User: What is the target?

Reply: A Kelch protein from a bilaterian animal, possibly just one domain. The site is a cluster of loops with aromatic and arginine side chains.

User: Here is the target: MQDRRSTLGAAVLSGLLYAVGGFDGSTGLSTVEAYNSKTDEWFHVLPMSTRRSSVGVGVVNGILYAVGGYDGAIRRCLSTVEAYNPNSNSWSYISEMGTRRSGAGVGVLKGLLYAVGGHDGPLVRKSCEVYDPATNTWSQVADMNMCRRNAGVCMVNNLMYVVGGDDGSCNLGSVEFYNPAIDKWTLLAACMSTGRSYAGVTVIDKPL
And the starting nanobody: EVQLVESGGGLVQAGGSLRLSCVASGITLSGIDTAWYRQPPGNERDWVATIGSLPPEYADSVKGRFTVSRDNAKNTLYLQMNSLEPEDTATYYCWDYEFAIWGQGTLVTVSS

Predicted structure:
Amino acid sequence: MQDRRSTLGAAVLSGLLYAVGGFDGSTGLSTVEAYNSKTDEWFHVLPMSTRRSSVGVGVVNGILYAVGGYDGAIRRCLSTVEAYNPNSNSWSYISEMGTRRSGAGVGVLKGLLYAVGGHDGPLVRKSCEVYDPATNTWSQVADMNMCRRNAGVCMVNNLMYVVGGDDGSCNLGSVEFYNPAIDKWTLLAACMSTGRSYAGVTVIDKPL
Amino acid sequence: EVQLVESGGGLVQAGGSLRLSCVASGITLSGIDTAWYRQPPGNERDWVATIGSLPPEYADSVKGRFTVSRDNAKNTLYLQMNSLEPEDTATYYCWDYEFAIWGQGTLVTVSS
């Protein structure tokens, strides 16, 4: 990457790896970089309108969403969301979330964008909400079992798994998953051996 | 790794003064906002003061008695506490808005 970025959002869109926002050690970033694996090059795309460190990202129907985060210029955790269209190389605001969320988990299930947990200042959330691009609306869904920020998110078999994070006091080893068909979270009986915050999470098809 | 380490707490008589320090590592204080909070025994953490890109701000209960400052060369946040009252007895915490991280705290006890 051309810029140093902690707490960035990462997503793949149209064969490019996007690095969205983050913190460079001194300031939050509104800048966005894309990586082309065919050329082994990073390049800047149009920046967001807002600095977003600890930003969640998701991709729905060819559009990249930058969800919440923290803007140090105004000392505020964000409820705003920006959408990137790669065909026009443009960012635009969409409907705001019902609440401010920095360090939220972001996942996509069946064309809907979920934002779960995160924090507003010292308040760590267990609340969750879902965005429907077709109606441009956010709606509340069931709360998680645990307050979680900076959790890892992945999707397995139409279930959204939320892995670890922290509750503002302790790093969490617990995992829970969301079933949209019944609007419920299930806490796994098994925990990770070590609590993890800011963990990266992915799914592979075979046992390790 | 971002860490905040408070020091300078202790026992002081009412009307006395203390200066608390918070040394930051893994983050540069000049680029972010930071705050002091305090937790009285058996109570929740209360906001005390904030310093950053804007003029310092204070809770009403400490205005005129407490002064927040920082030394960017030492990457250190300070809280000068004057005219201490027994109600100021608390564990004092340093807080960083960027990563939302607490220090471990330093205890201040003000005796009557």

Reply: Numbering is sequential along each chain, with no antibody scheme. Every structure and shift in binding here is computed, not measured. Each trial modifies the incumbent, the best design so far.

User: Binder T28 (CDR1) grazes target G25 and S26, and A100 (CDR3) makes a backbone hydrogen bond to target R149. Is the T28S, A100T variant worse at binding than the incumbent?

Reply: Yes, predicted far worse, with no reliable pose. Branched threonine might disturb that bond, but the changes can't be separated.

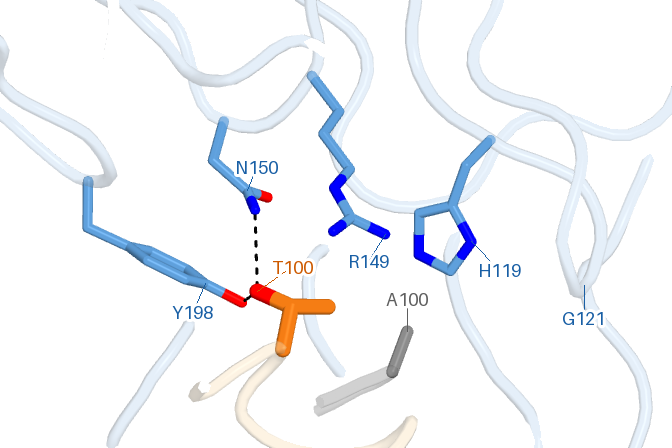
A100T near target H119, R149 and Y198, with the old side chain gray, the new orange and target residues blue. In every panel, a dashed line is a polar contact in that particular model; only those that persist from model to model count as bonds in the text.

User: Binder W95 (CDR3) packs against target G121 and P122, and A100 bonds to target R149. Say we engineer in W95R and A100Y. Gain, loss, or no real change?

Reply: A large predicted loss, with no trustworthy pose. Removing a ring from proline or crowding position 100 could each explain it.

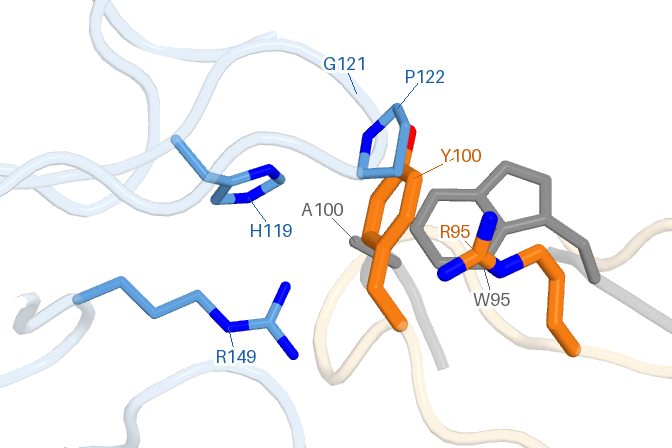
W95R and A100Y near target G121, P122 and R149.

User: Binder D33 (CDR1) lies against target R75, forming a salt bridge. Would D33G be an upgrade?

Reply: No, a steep predicted downgrade, and the pose becomes uncertain. Glycine offers neither charge nor packing surface, so R75 probably loses an important partner.

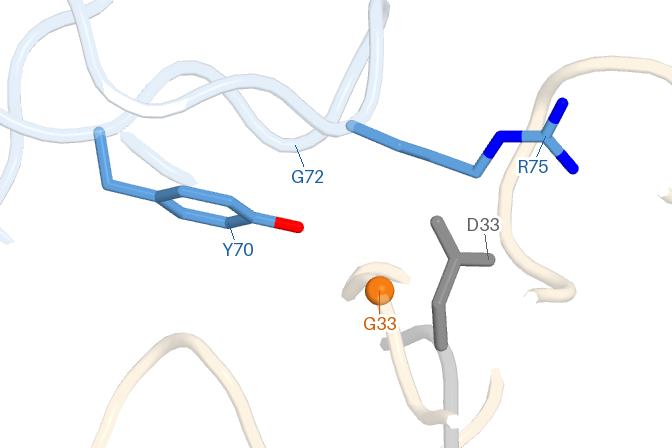
D33G near target Y70 and R75.

User: Binder G52 (CDR2) brushes target R75, while Y97 (CDR3) packs against target Y70 and R75. Is complex formation favoured or disfavoured by G52Y with Y97V?

Reply: Strongly disfavoured in the prediction, with no settled pose. Valine lacks a flat face for those neighbours, and tyrosine may not fit at 52.

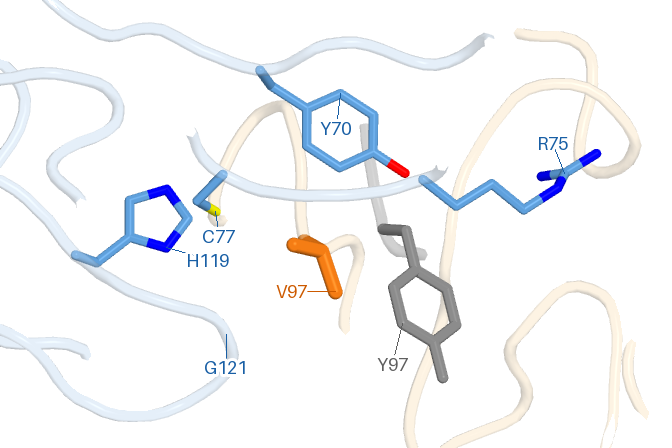
Y97V near target Y70 and R75.

User: Binder S53 and L54 (CDR2) only skim target R75. Is S53K with L54F worth synthesizing for tighter binding?

Reply: Yes, likely worth it: predicted binding improves, making this the incumbent. F54 packs against target I74 and R75, while K53 sits near the like-charged target R51. The ring's broader surface is a plausible reason, though neither change is isolated.

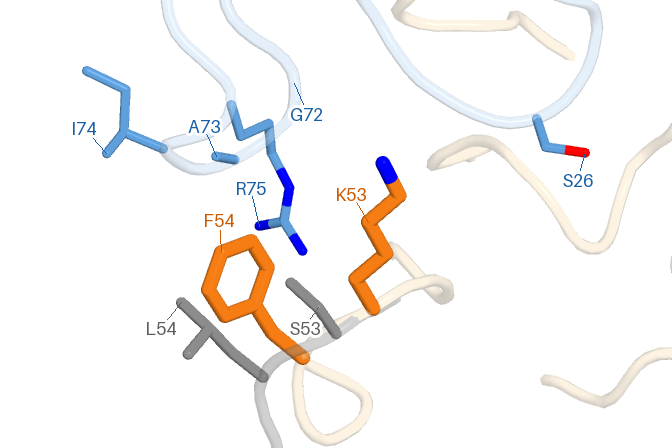
S53K and L54F near target I74 and R75.

User: Binder G31 (CDR1) grazes target S26, and W95 covers target G121 and P122. Is the G31A, W95L variant worse than the incumbent?

Reply: Yes, predicted much worse, without a dependable pose. Leucine may be a poor substitute for tryptophan's broad ring, though alanine could contribute.

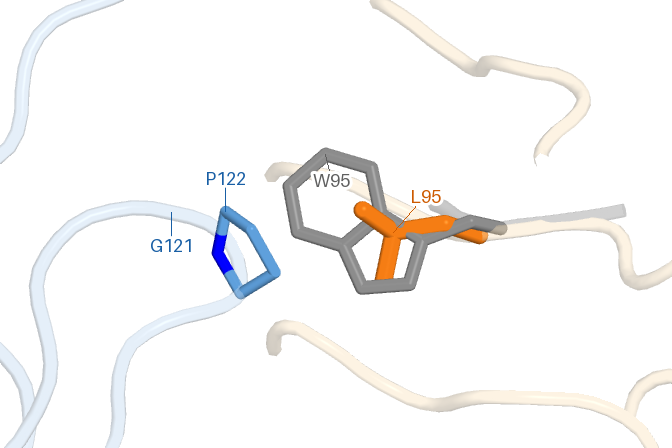
W95L near target G121 and P122.

User: Binder G31 brushes target S26, and Y97 meets target Y70 and R75. With G31S and Y97F, gain, loss, or no real change?

Reply: No real predicted change, so the incumbent stays. S31 packs against S26, and F97 keeps both contacts, presumably because the ring survives.

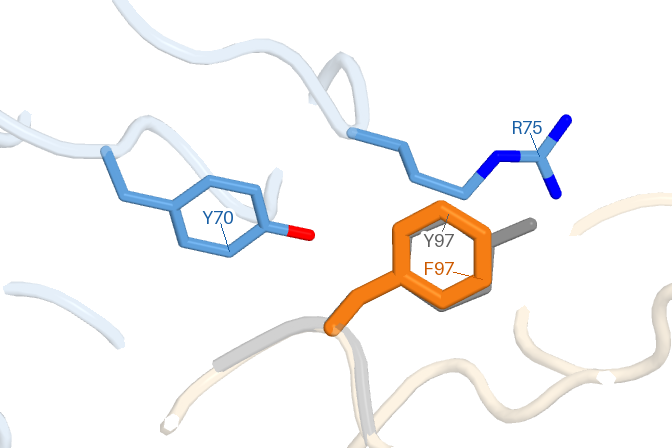
Y97F beside target Y70 and R75.

User: Suppose someone swaps in Y97F alone, where tyrosine meets target Y70 and R75. An upgrade?

Reply: No, a predicted downgrade. Both contacts persist and binder A100 gains packing against target H119, so contacts don't explain it. The hydroxyl seems useful, and G31S may offset its loss in the previous trial.

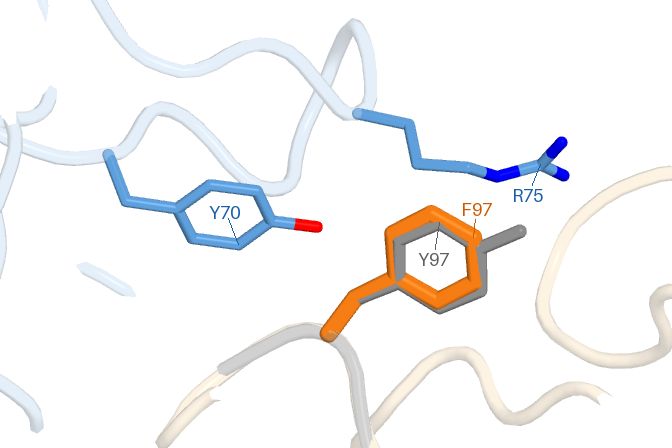
Y97F next to target Y70 and R75.

User: Binder T34 (CDR1) has no lasting target contact. Is complex formation favoured or disfavoured by T34V?

Reply: Neither, by prediction, and the incumbent stands. Valine is similarly shaped and also makes no steady contact.

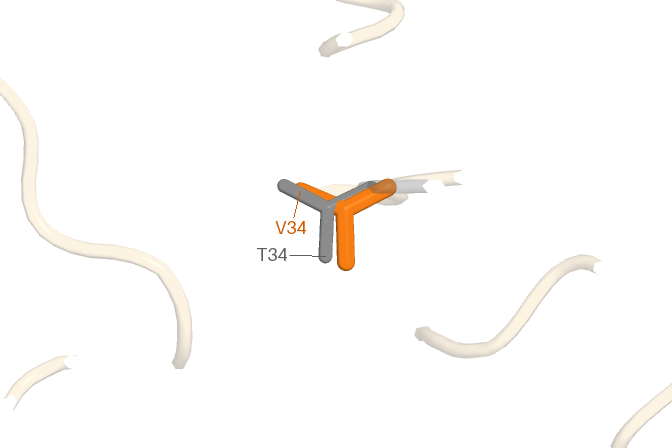
T34V, with no target residue close enough to draw.

User: Binder T28 just reaches target G25. Is T28I worth synthesizing?

Reply: Probably not; predicted binding looks unchanged, so it isn't kept. Isoleucine only grazes G25 too, suggesting its extra hydrophobic surface goes unused.

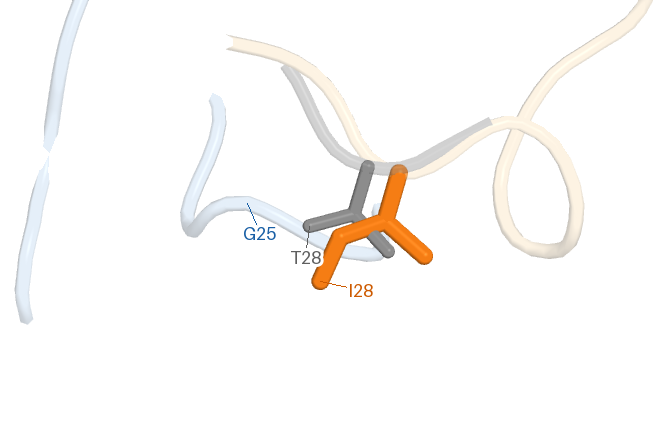
T28I near target G25.

User: Binder G31 lightly touches target S26. Is the G31A variant worse than the incumbent?

Reply: No, it's predicted better and becomes the incumbent. A31 packs against S26; its methyl may fill a small gap or steady the loop. This also implicates W95L in the earlier pair's collapse.

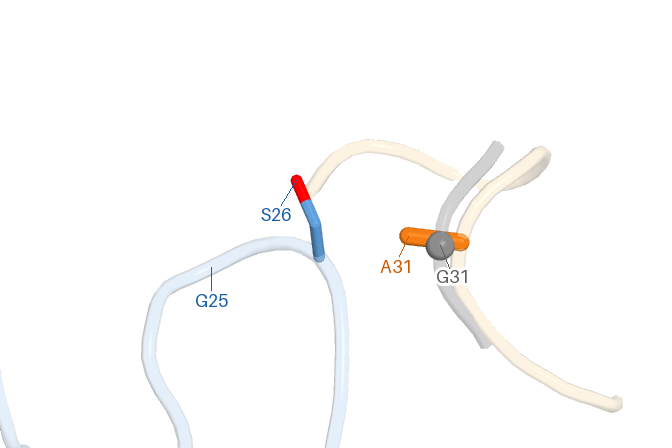
G31A beside target G25 and S26.

User: In CDR2, binder T50 packs against target R75, and F54 against target I74 and R75. With T50N and F54V, gain, loss, or no real change?

Reply: A predicted loss. N50 still meets R75, but V54 loses I74 and only skims R75. Valine probably lacks the reach, though asparagine may share the blame.

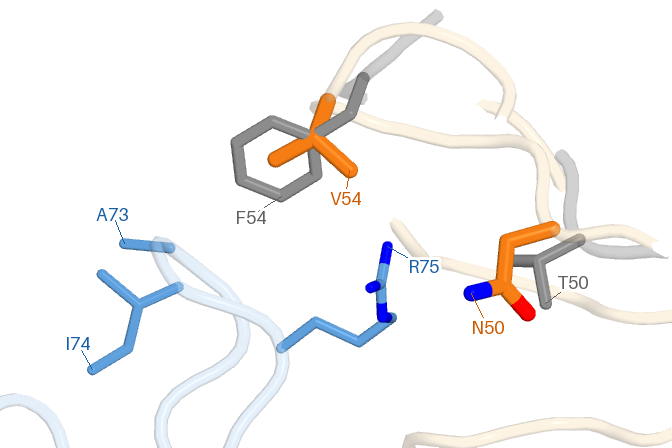
T50N and F54V near target I74 and R75.

User: Binder A31 rests on target S26, and F99 (CDR3) on target T7 and F23. Would A31D with F99S be an upgrade?

Reply: No, a severe predicted downgrade, with no credible pose. Serine gives up aromatic packing and aspartate brings charge to a close contact; either could be responsible.

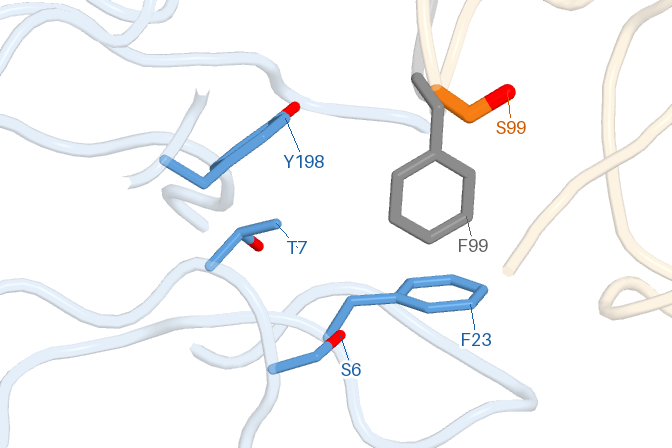
F99S laid onto the earlier design's pose, near target T7 and F23.

User: Binder D33 packs against target R75, and K53 grazes target G72 and A73. Is complex formation favoured or disfavoured by D33Q with K53Y?

Reply: Heavily disfavoured in the model, which finds no convincing pose. As with D33G, a negative charge beside R75 disappears, though the tyrosine may also matter.

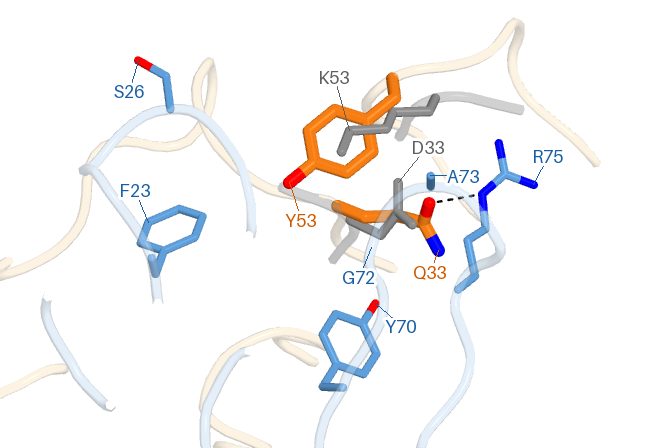
D33Q and K53Y near target G72, A73 and R75.

User: Binder F54 lies against target I74 and R75. Is F54P worth synthesizing?

Reply: No, it's predicted to bind worse. P54 holds no steady contact, and the binder's framework Y37 loses its packing against target P122. Proline removes the aromatic surface and may reshape the loop.

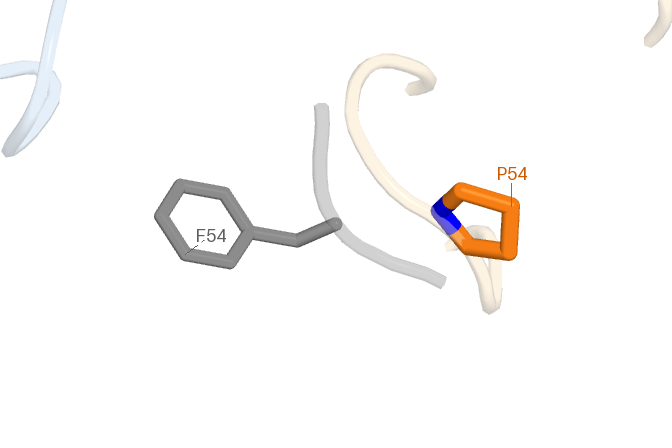
F54P, with the old binder laid onto the new pose and no target residue close enough to draw.

User: Binder E57 (CDR2) forms a salt bridge with target R75. Binder E98 (CDR3) packs against target F23 and Y70 and hydrogen-bonds to target S53. Is the E57H, E98M variant worse than the incumbent?

Reply: Yes, predicted far worse, with the pose unresolved. Both carboxylates go, so losing the salt bridge, the hydrogen bond or both could explain it.

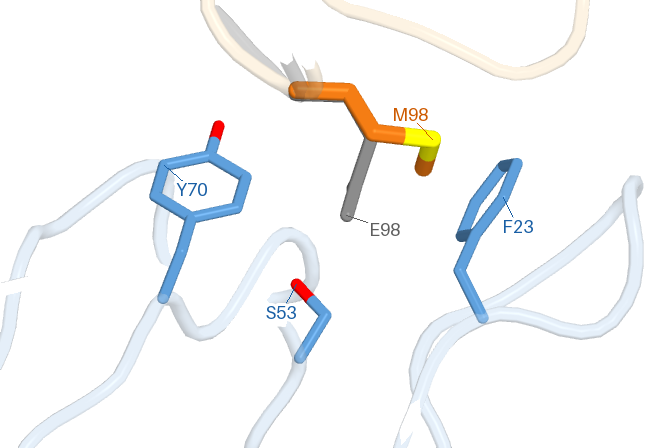
E98M laid onto the earlier design's pose, near target F23, S53 and Y70.

User: Binder Y97 sits against target Y70 and R75. Say we engineer in Y97E. Gain, loss, or no real change?

Reply: A large predicted loss, with no reliable pose. Glutamate could in principle pair with arginine, but this position apparently needs a ring: phenylalanine costs much less.

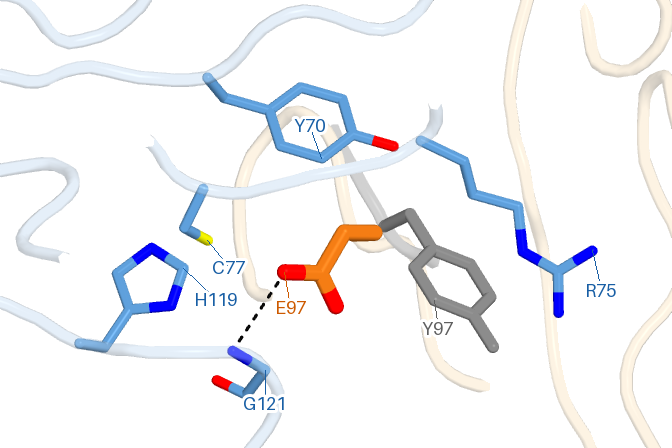
Y97E near target Y70 and R75.

User: Binder K53 brushes target G72 and A73. Would K53Y alone be an upgrade?

Reply: No, a predicted downgrade. Y53 makes no lasting contact, and losing such light touches hardly explains the drop. It is milder than with D33Q added, suggesting again that D33 matters.

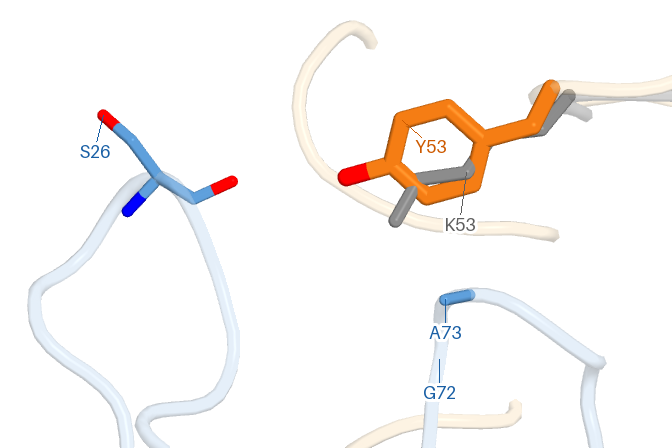
K53Y near target S26, G72 and A73.

User: Which design is best overall?

Reply: The one carrying G31A, S53K and L54F, predicted to bind far better than the start, with a confidently modelled interface: EVQLVESGGGLVQAGGSLRLSCVASGITLSAIDTAWYRQPPGNERDWVATIGKFPPEYADSVKGRFTVSRDNAKNTLYLQMNSLEPEDTATYYCWDYEFAIWGQGTLVTVSS

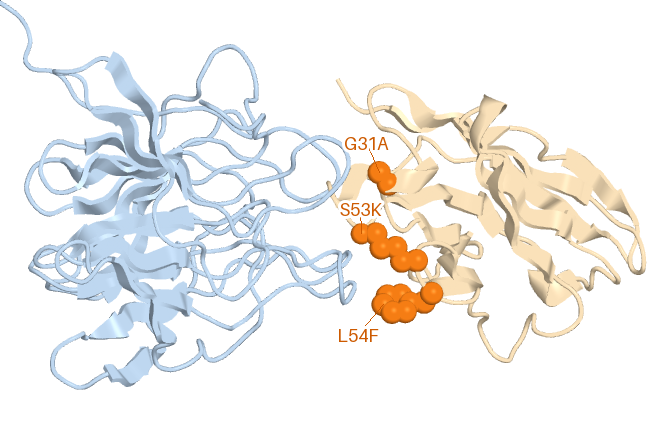
The final complex, with the target pale blue, the binder pale orange and side chains differing from the start as orange spheres.

User: What does this target want from a binder?

Reply: The predictions favor surrounding target R75 with acids and rings. Binder D33, T50, F54 and Y97 pack against it, and E57 supplies the final design's salt bridge. F54 also reaches target I74, and Y97 target Y70.

Elsewhere they favor broad aromatics: binder W95 on target G121 and P122, with framework Y37 and W102 also meeting that proline, and binder F99 on target T7 and F23. Binder I32 and E98 also pack against target F23, while E98 hydrogen-bonds to target S53 and the A100 backbone to target R149. Small alanine suits binder position 31, against target S26, and lysine beats tyrosine at 53.

Avoid removing the binder's acid at 33, shrinking its rings at 54 and 95, or replacing Y97. Keeping T50, E57, E98, F99 and A100 is prudent, though they change only in pairs. Binder positions 28 and 34 tolerate isoleucine and valine respectively, with no predicted gain.